Q: A histidine on a helix of the sulfurtransferase TusA sits ringed by aromatic side chains from a designed nanobody. These are the sequences.

Target: MRDFDLEIDARGLLCPLPVLRLRKRIADLAPGQVACLIADDPAAHVDVPHFCAEAGYTFEGSDDQDDGTAFFVRRG

Starting nanobody: EVQLVESGGGLVQPGRSLTLSCAASGFTVSDNVMGWYRQAPGKQRELVAAIYKKRTYLADSVKGRFTISRDNAKNSIYLQMNSLRPEDTALYYCAAVLKVTNEFYWGQGTQVTVSS

This is the structural model for those sequences.
Amino acid sequence: MRDFDLEIDARGLLCPLPVLRLRKRIADLAPGQVACLIADDPAAHVDVPHFCAEAGYTFEGSDDQDDGTAFFVRRG
Amino acid sequence: EVQLVESGGGLVQPGRSLTLSCAASGFTVSDNVMGWYRQAPGKQRELVAAIYKKRTYLADSVKGRFTISRDNAKNSIYLQMNSLRPEDTALYYCAAVLKVTNEFYWGQGTQVTVSS
């Protein structure tokens, strides 16, 4: 299990809502801290890395789990 | 060197079809996350379709009209666009997320214009 500073539950949400929730919640972190977004929308596999590229954050990968996927984003 | 080269765009009348192609080099499409974005003038870029392993995604605005597919032998992905509407007019970008490096790439785009 990877370390993170904030867990964001976006299960049941569809594109674009998981990334919008990530954008809102990650703004509360300090630079260098990590958000873990949990989403079950297959679009998140593209949308989260796209958001990171646009925002200047670091996409640190994902871990599949039974109820979705955990996406790890380091605030820049 | 990672490259994504889109082709197949053009000017078409409403109700017609187009197939967009994206040829990838520097990585294997079947091992990675692939998708299509589009950006209309004055609008934010939006995700249209994605494919990863056995899962696919299509935006609500294109469901029933667009299909994404993958040809592993040609290391390419496609966007089949049927029943085109003027609101589908946009620059269409192929995108890739490399699973090993977590890097995001996209191409130069191919223009699709749907007009009478």

How do they meet?

A: That is target His50, against the nanobody's Tyr37, Phe104 and Trp106. Its helix also presents Ala43, His45, Val46 and Pro49. All structures and binding effects here are computed, not measured, and may be mistaken. Numbering runs sequentially along each chain rather than by an antibody scheme, and each design is compared with the parent, the best so far.

Q: In the nanobody, CDR2's Tyr57 touches target Cys15 and Ala43, while CDR3's Glu103 has no steady partner. What about Tyr57 to Phe with Glu103 to Gln?

A: The pair is predicted to strengthen binding and is carried forward. Phe57 keeps the same neighbours, Gln103 stays free, and nanobody Val97 gains target Val46. Neither mutation can be credited alone.

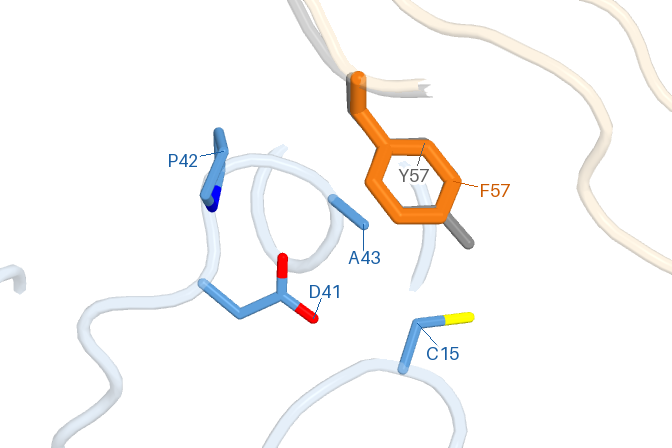
Tyr57 to Phe, with the old side chain gray, the new orange, and target Cys15, Asp41, Pro42 and Ala43 blue. Only one of the repeated predictions is pictured each time, with dashes for its possible hydrogen bonds; the text goes by what most predictions agree on, which may be fewer bonds.

Q: CDR3's Phe104 lies on target Pro49, His50 and Ala53. What does Phe104 to His do?

A: It is predicted to weaken binding greatly, and no reliable pose emerges. A smaller, polar ring probably suits this largely nonpolar patch poorly.

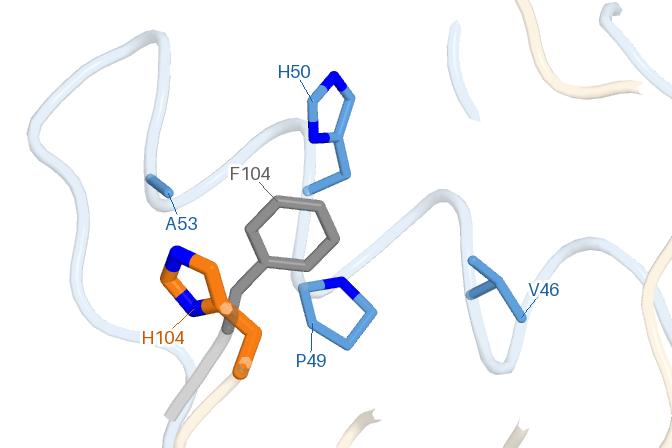
Phe104 to His beside target Pro49, His50 and Ala53.

Q: CDR1's Val33 touches target His45 and Val46, and Phe57 touches target Cys15 and Ala43. How about Val33 to Tyr with Phe57 to Ser?

A: This design is predicted to strengthen binding and becomes the parent. Tyr33 rests against target His45 and hydrogen bonds to it, Ser57 hydrogen bonds to target Asp41, and both Ser57 and nanobody Ala50 touch target Ala43. These gains may outweigh the contacts lost elsewhere with target His45 and Val46.

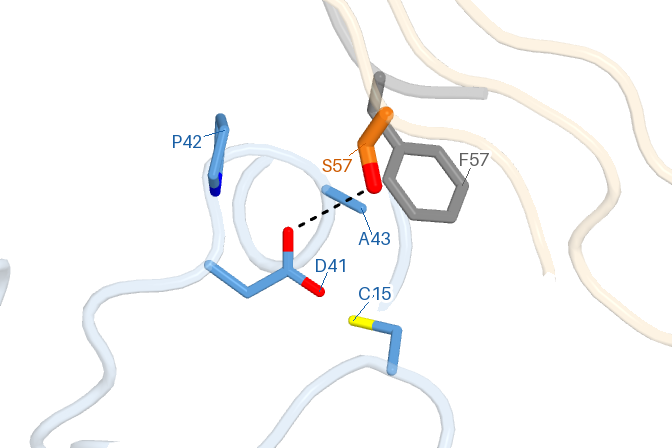
Phe57 to Ser near target Cys15, Asp41 and Ala43.

Q: CDR3's Val97 covers target Val46 and Pro49, and Phe104 covers the His50 patch. What of Val97 to Met with Phe104 to Tyr?

A: Binding is predicted to weaken sharply, with no dependable placement. Both side chains grow, so crowding is plausible.

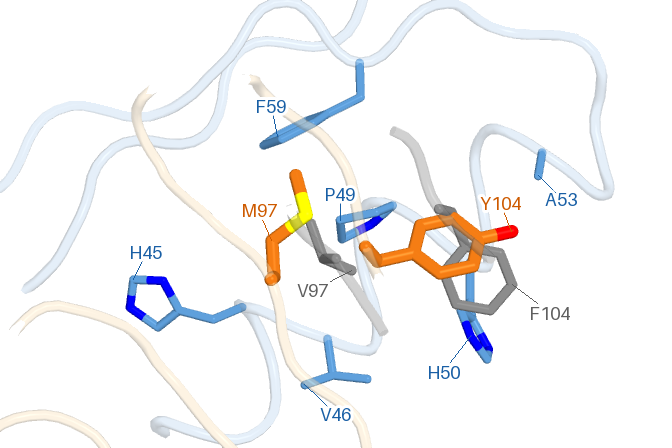
Val97 to Met and Phe104 to Tyr by target Val46, Pro49 and His50.

Q: And on those same surfaces, Val97 to Leu with Phe104 to Asp?

A: That too is predicted to weaken binding greatly, leaving the pose uncertain. Burying a carboxylate against proline and alanine is probably costly, though the leucine may contribute.

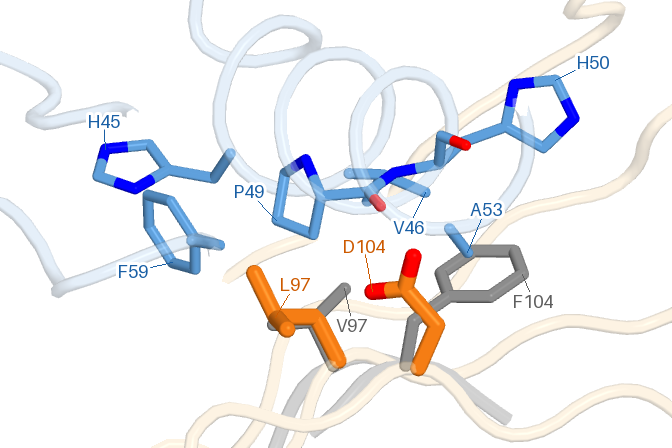
Val97 to Leu and Phe104 to Asp, overlaid on the parent's pose, with target Val46, Pro49 and His50.

Q: CDR3's Asn102 leans on target Phe59, in a strand. Suppose Asn102 to Ser accompanies Phe104 to Arg at the His50 patch?

A: Together they are predicted to weaken binding severely. Both positions keep their neighbours and CDR2 gains contacts, but nanobody Arg45 loses its salt bridge to target Glu54. A charged side chain may reach this patch without suiting it.

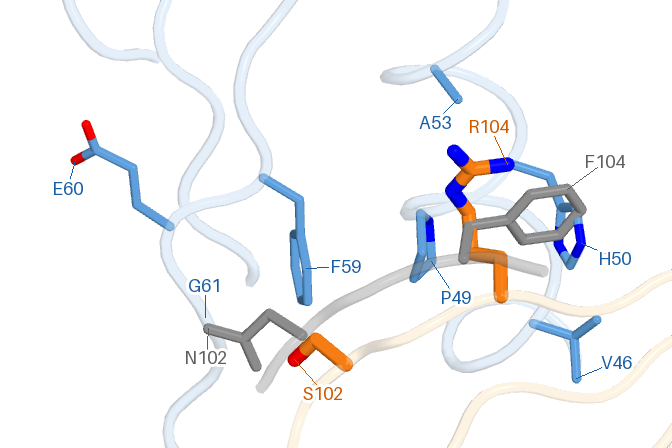
Asn102 to Ser and Phe104 to Arg with target Pro49, His50, Ala53 and Phe59.

Q: CDR1's Gly35 only grazes target Val46. What happens with Gly35 to Phe?

A: It is predicted to weaken binding greatly, and no convincing complex forms in the model. There is probably no room for a ring so near the helix.

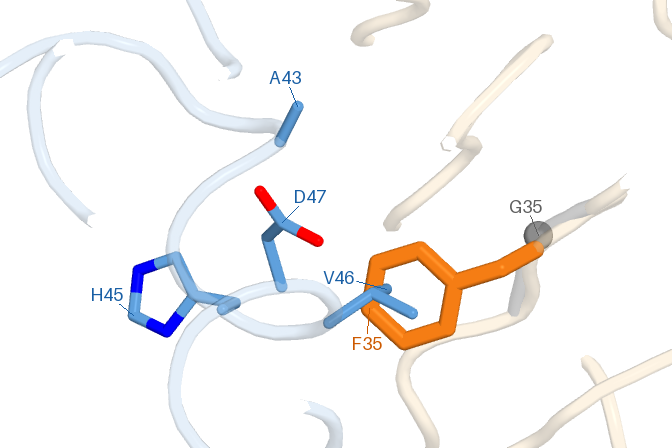
Gly35 to Phe, overlaid on the parent's pose, near target Ala43, Val46 and Asp47.

Q: What about Phe104 to Ser, over target Pro49, His50 and Ala53?

A: Binding is predicted to weaken steeply. Serine reaches Pro49 and His50 but not Ala53, and likely offers too little nonpolar surface.

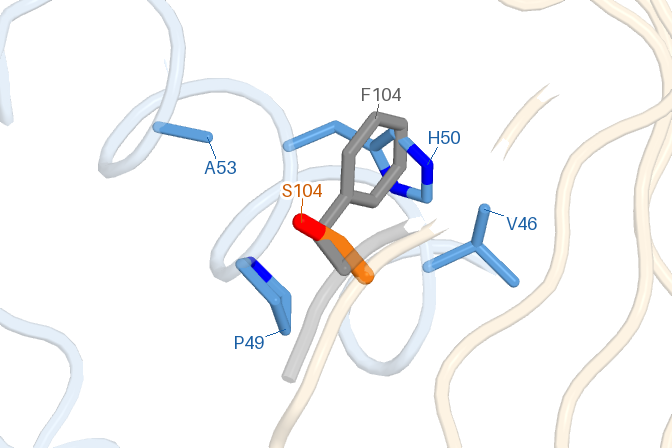
Phe104 to Ser facing target Pro49, His50 and Ala53.

Q: Tyr33 hydrogen bonds to target His45, and Val97 meets target Val46 and Pro49. How does Tyr33 to Gln with Val97 to Ile fare?

A: The combination is predicted to weaken binding greatly. Without a trustworthy pose, contacts cannot say whether the lost ring or the added bulk matters.

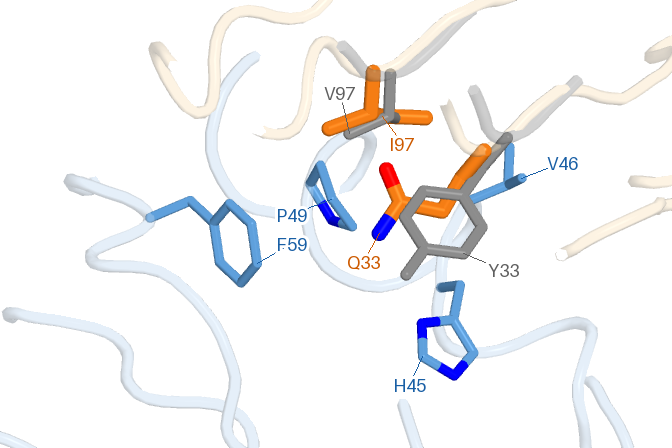
Tyr33 to Gln and Val97 to Ile beside target His45, Val46 and Pro49.

Q: Ser57 engages target Asp41 and Ala43, and Asn102 meets target Phe59. What about Ser57 to His with Asn102 to Ser?

A: These are predicted to weaken binding sharply, and the arrangement is unresolved. Histidine may fit poorly where serine sits, but either mutation could be responsible.

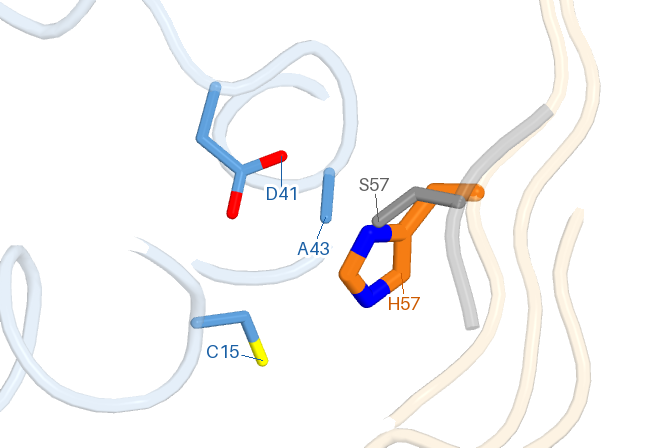
Ser57 to His near target Cys15, Asp41 and Ala43.

Q: CDR1's Met34 brushes target Val46, and CDR2's Arg55 rests on target Pro42. What of Met34 to Tyr with Arg55 to Met?

A: Binding is predicted to stay about the same, so the parent stands. Tyr34 remains marginal and Met55 has no steady partner, suggesting that this Pro42 contact is dispensable here.

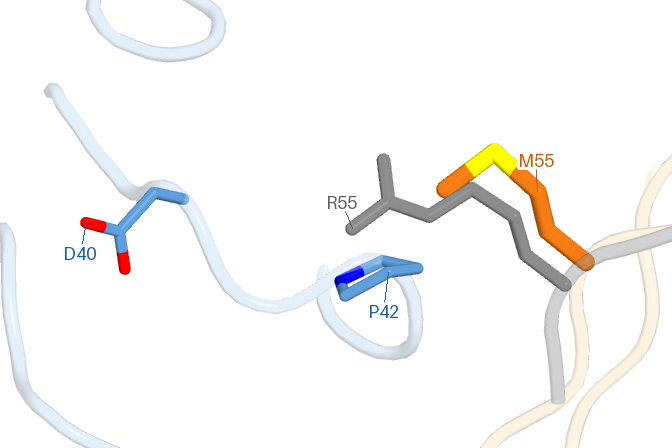
Arg55 to Met by target Asp40 and Pro42.

Q: With Tyr33 on target His45 and Phe104 on the His50 patch, what follows from Tyr33 to Val plus Phe104 to Leu?

A: The pair is predicted to weaken binding. Val33 touches target His45 and Val46 without the hydrogen bond, and Leu104 keeps target Pro49 and His50 but loses Ala53. Other contacts come and go, obscuring the cause.

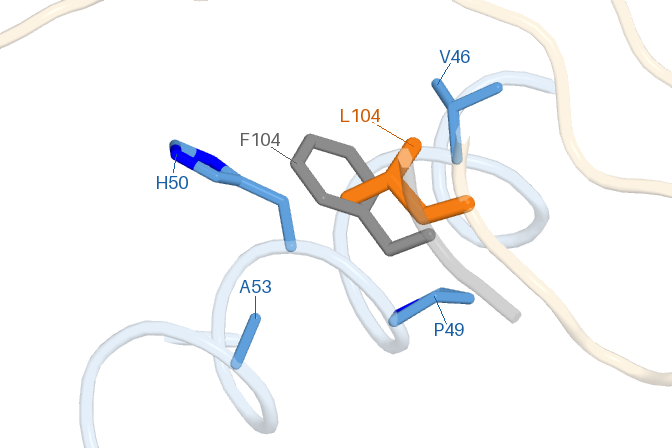
Phe104 to Leu beside target Pro49, His50 and Ala53.

Q: And Phe104 to Leu alone, on that same patch?

A: Alone, it is predicted to strengthen binding and joins the parent, which implicates Val33 in the previous result. Leu104 touches target Pro49 and His50, and framework Tyr37 gains hydrogen bonds to the backbone of target Val46 and Asp47. Tyr33's hydrogen bond and Arg45's salt bridge disappear, so neither seems essential. Leucine may let the helix settle closer to the framework.

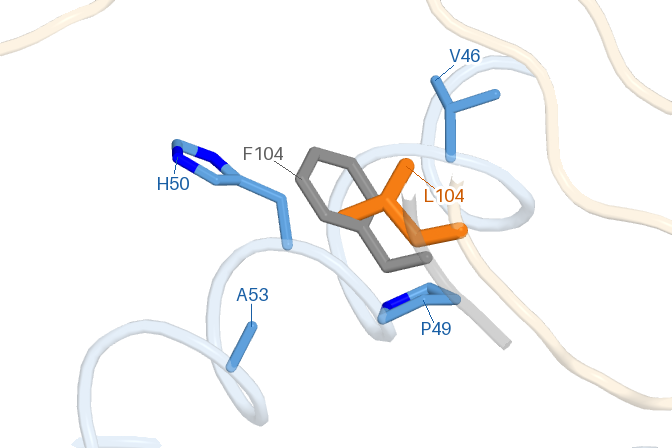
Phe104 to Leu with target Val46, Pro49, His50 and Ala53.

Q: CDR2's Thr56 skims target Pro42, and Ser57 bonds to target Asp41. What about Thr56 to Val with Ser57 to Arg?

A: This is predicted to weaken binding greatly, with no credible pose. Arginine's bulk or the loss of threonine's hydroxyl might disturb the loop.

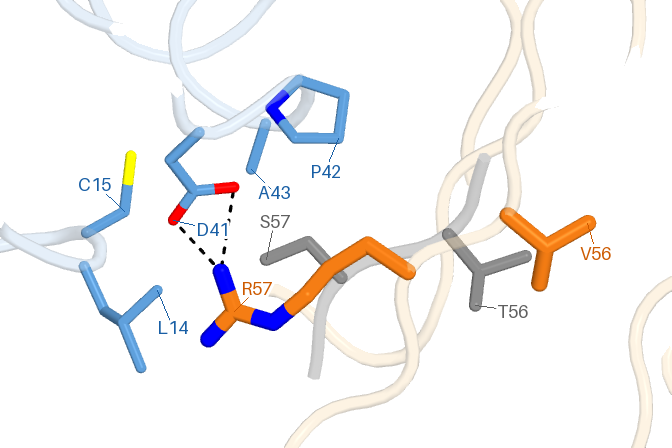
Thr56 to Val and Ser57 to Arg near target Cys15, Asp41 and Pro42.

Q: What if Ser57 to Arg comes instead with Tyr33 to Asn, replacing the ring on target His45?

A: Binding is predicted to weaken. Yet Asn33 hydrogen bonds to His45, while Arg57 forms a salt bridge with target Asp41, bonds to the backbone of target Cys15 and touches target Leu14 and Ala43. The contacts do not explain the result, though polar groups do pay a price for shedding water.

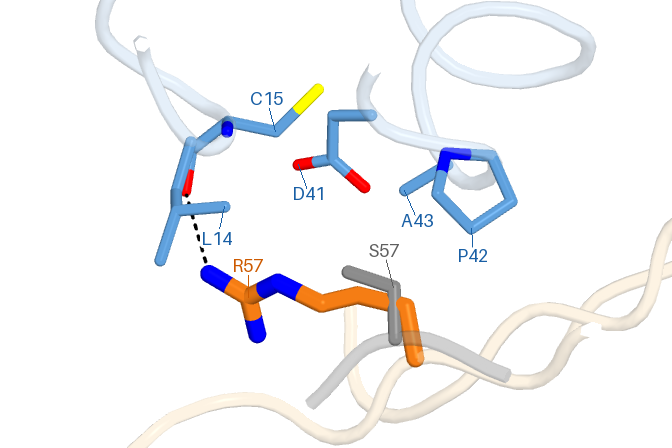
Ser57 to Arg among target Leu14, Cys15, Asp41 and Ala43.

Q: CDR2's Ala50 touches target Ala43, and Arg55 now bonds to the backbone of target Asp40 as well as touching Pro42. How about Ala50 to Lys with Arg55 to Leu?

A: They are predicted to weaken binding severely, leaving placement doubtful. A long, charged lysine probably cannot fit alanine's space, although its effect is not isolated.

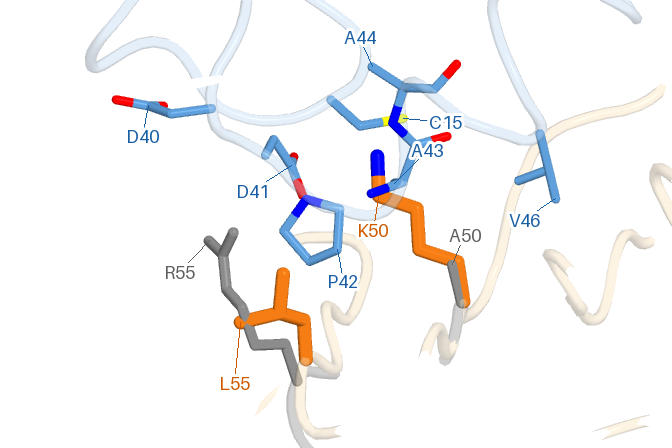
Ala50 to Lys and Arg55 to Leu, overlaid on the parent's pose, with target Asp40, Pro42 and Ala43.

Q: CDR2's Tyr52 has no steady partner, and Leu104 lies on target Pro49 and His50. What about Tyr52 to Val with Leu104 to Ile?

A: This design is predicted to strengthen binding, and both mutations are kept. Val52 nestles against target Pro42 and His45, Ile104 retains only target His50, and Tyr37 loses its bond to the backbone of target Asp47. Compact valine may fit the start of the helix better, but the two effects cannot be separated.

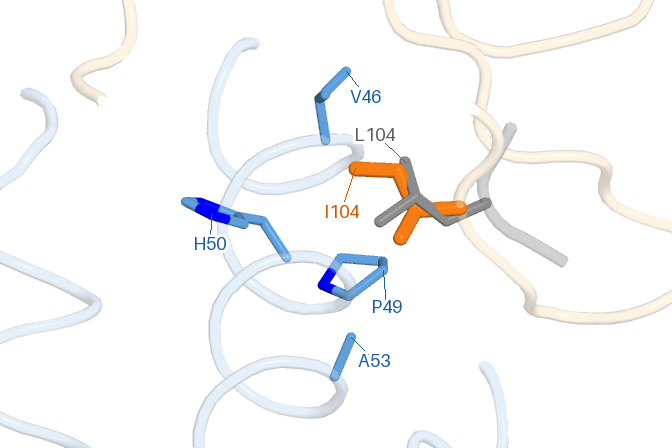
Leu104 to Ile by target Pro49, His50 and Ala53.

Q: Arg55 still meets target Asp40 and Pro42, and Asn102 meets target Phe59. What of Arg55 to Leu with Asn102 to Val?

A: Binding is predicted to weaken greatly. Leu55 keeps Pro42 and Val102 keeps Phe59, but the hydrogen bond to Asp40's backbone goes. That loss, a branched residue at 102, or both may be responsible.

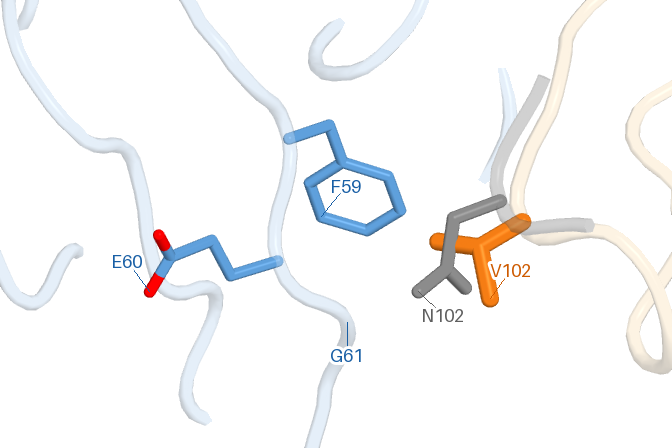
Asn102 to Val along target Phe59, Glu60 and Gly61.

Q: And Asn102 to Ile alone, at that contact with target Phe59?

A: It is predicted to weaken binding, even though Ile102 touches both Phe59 and target Glu60. Asparagine's polarity or backbone preferences may suit this loop better.

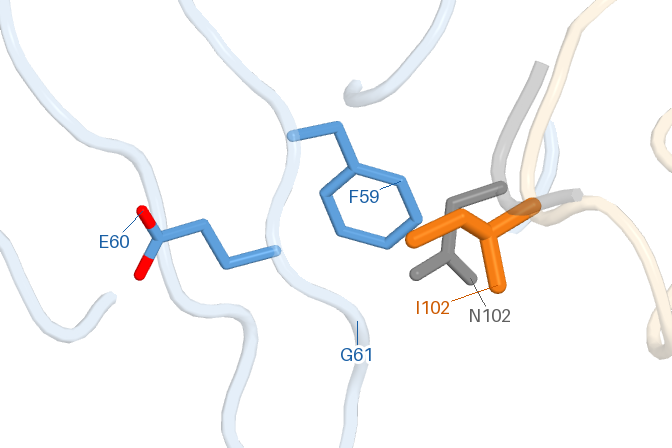
Asn102 to Ile along target Phe59, Glu60 and Gly61.

Q: Which design comes out best overall?

A: The one carrying Tyr33, Val52, Ser57, Gln103 and Ile104, which together are predicted to strengthen binding greatly over the start.

Its sequence: EVQLVESGGGLVQPGRSLTLSCAASGFTVSDNYMGWYRQAPGKQRELVAAIVKKRTSLADSVKGRFTISRDNAKNSIYLQMNSLRPEDTALYYCAAVLKVTNQIYWGQGTQVTVSS

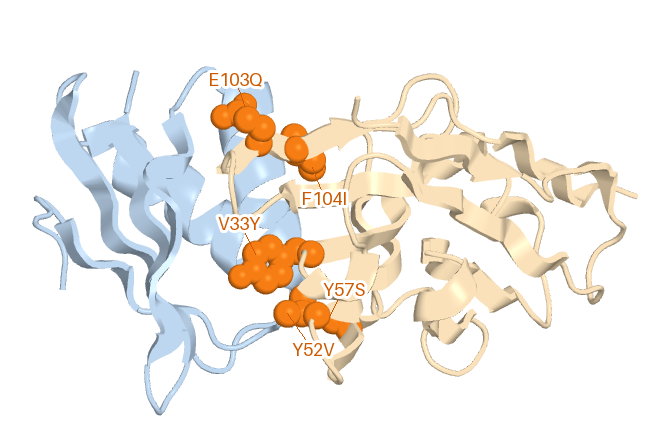
The final complex, with the target pale blue, the nanobody pale orange and side chains that differ from the start as orange spheres.

Q: So what does TusA want from a binder?

A: The predictions favor a close fit along its helix. On the nanobody, that means a hydrophobic residue at 104, preferably leucine or isoleucine, joining Trp106 on target His50, and Tyr37 hydrogen bonding to target Val46 and Asp47. Tyr33 and Val52 cover target His45, and Val97 covers target Val46 and Pro49. At the edges, modest polar residues are favored: Ser57 by target Asp41 and Asn102 by target Phe59.

The predictions disfavor polar or charged residues at 104, a bulky ring at 35 and branched hydrophobic residues at 102. Enlarging Ala50, Ser57 or Val97 also looks risky, though that evidence comes from paired mutations. Extra contacts alone do not ensure stronger predicted binding.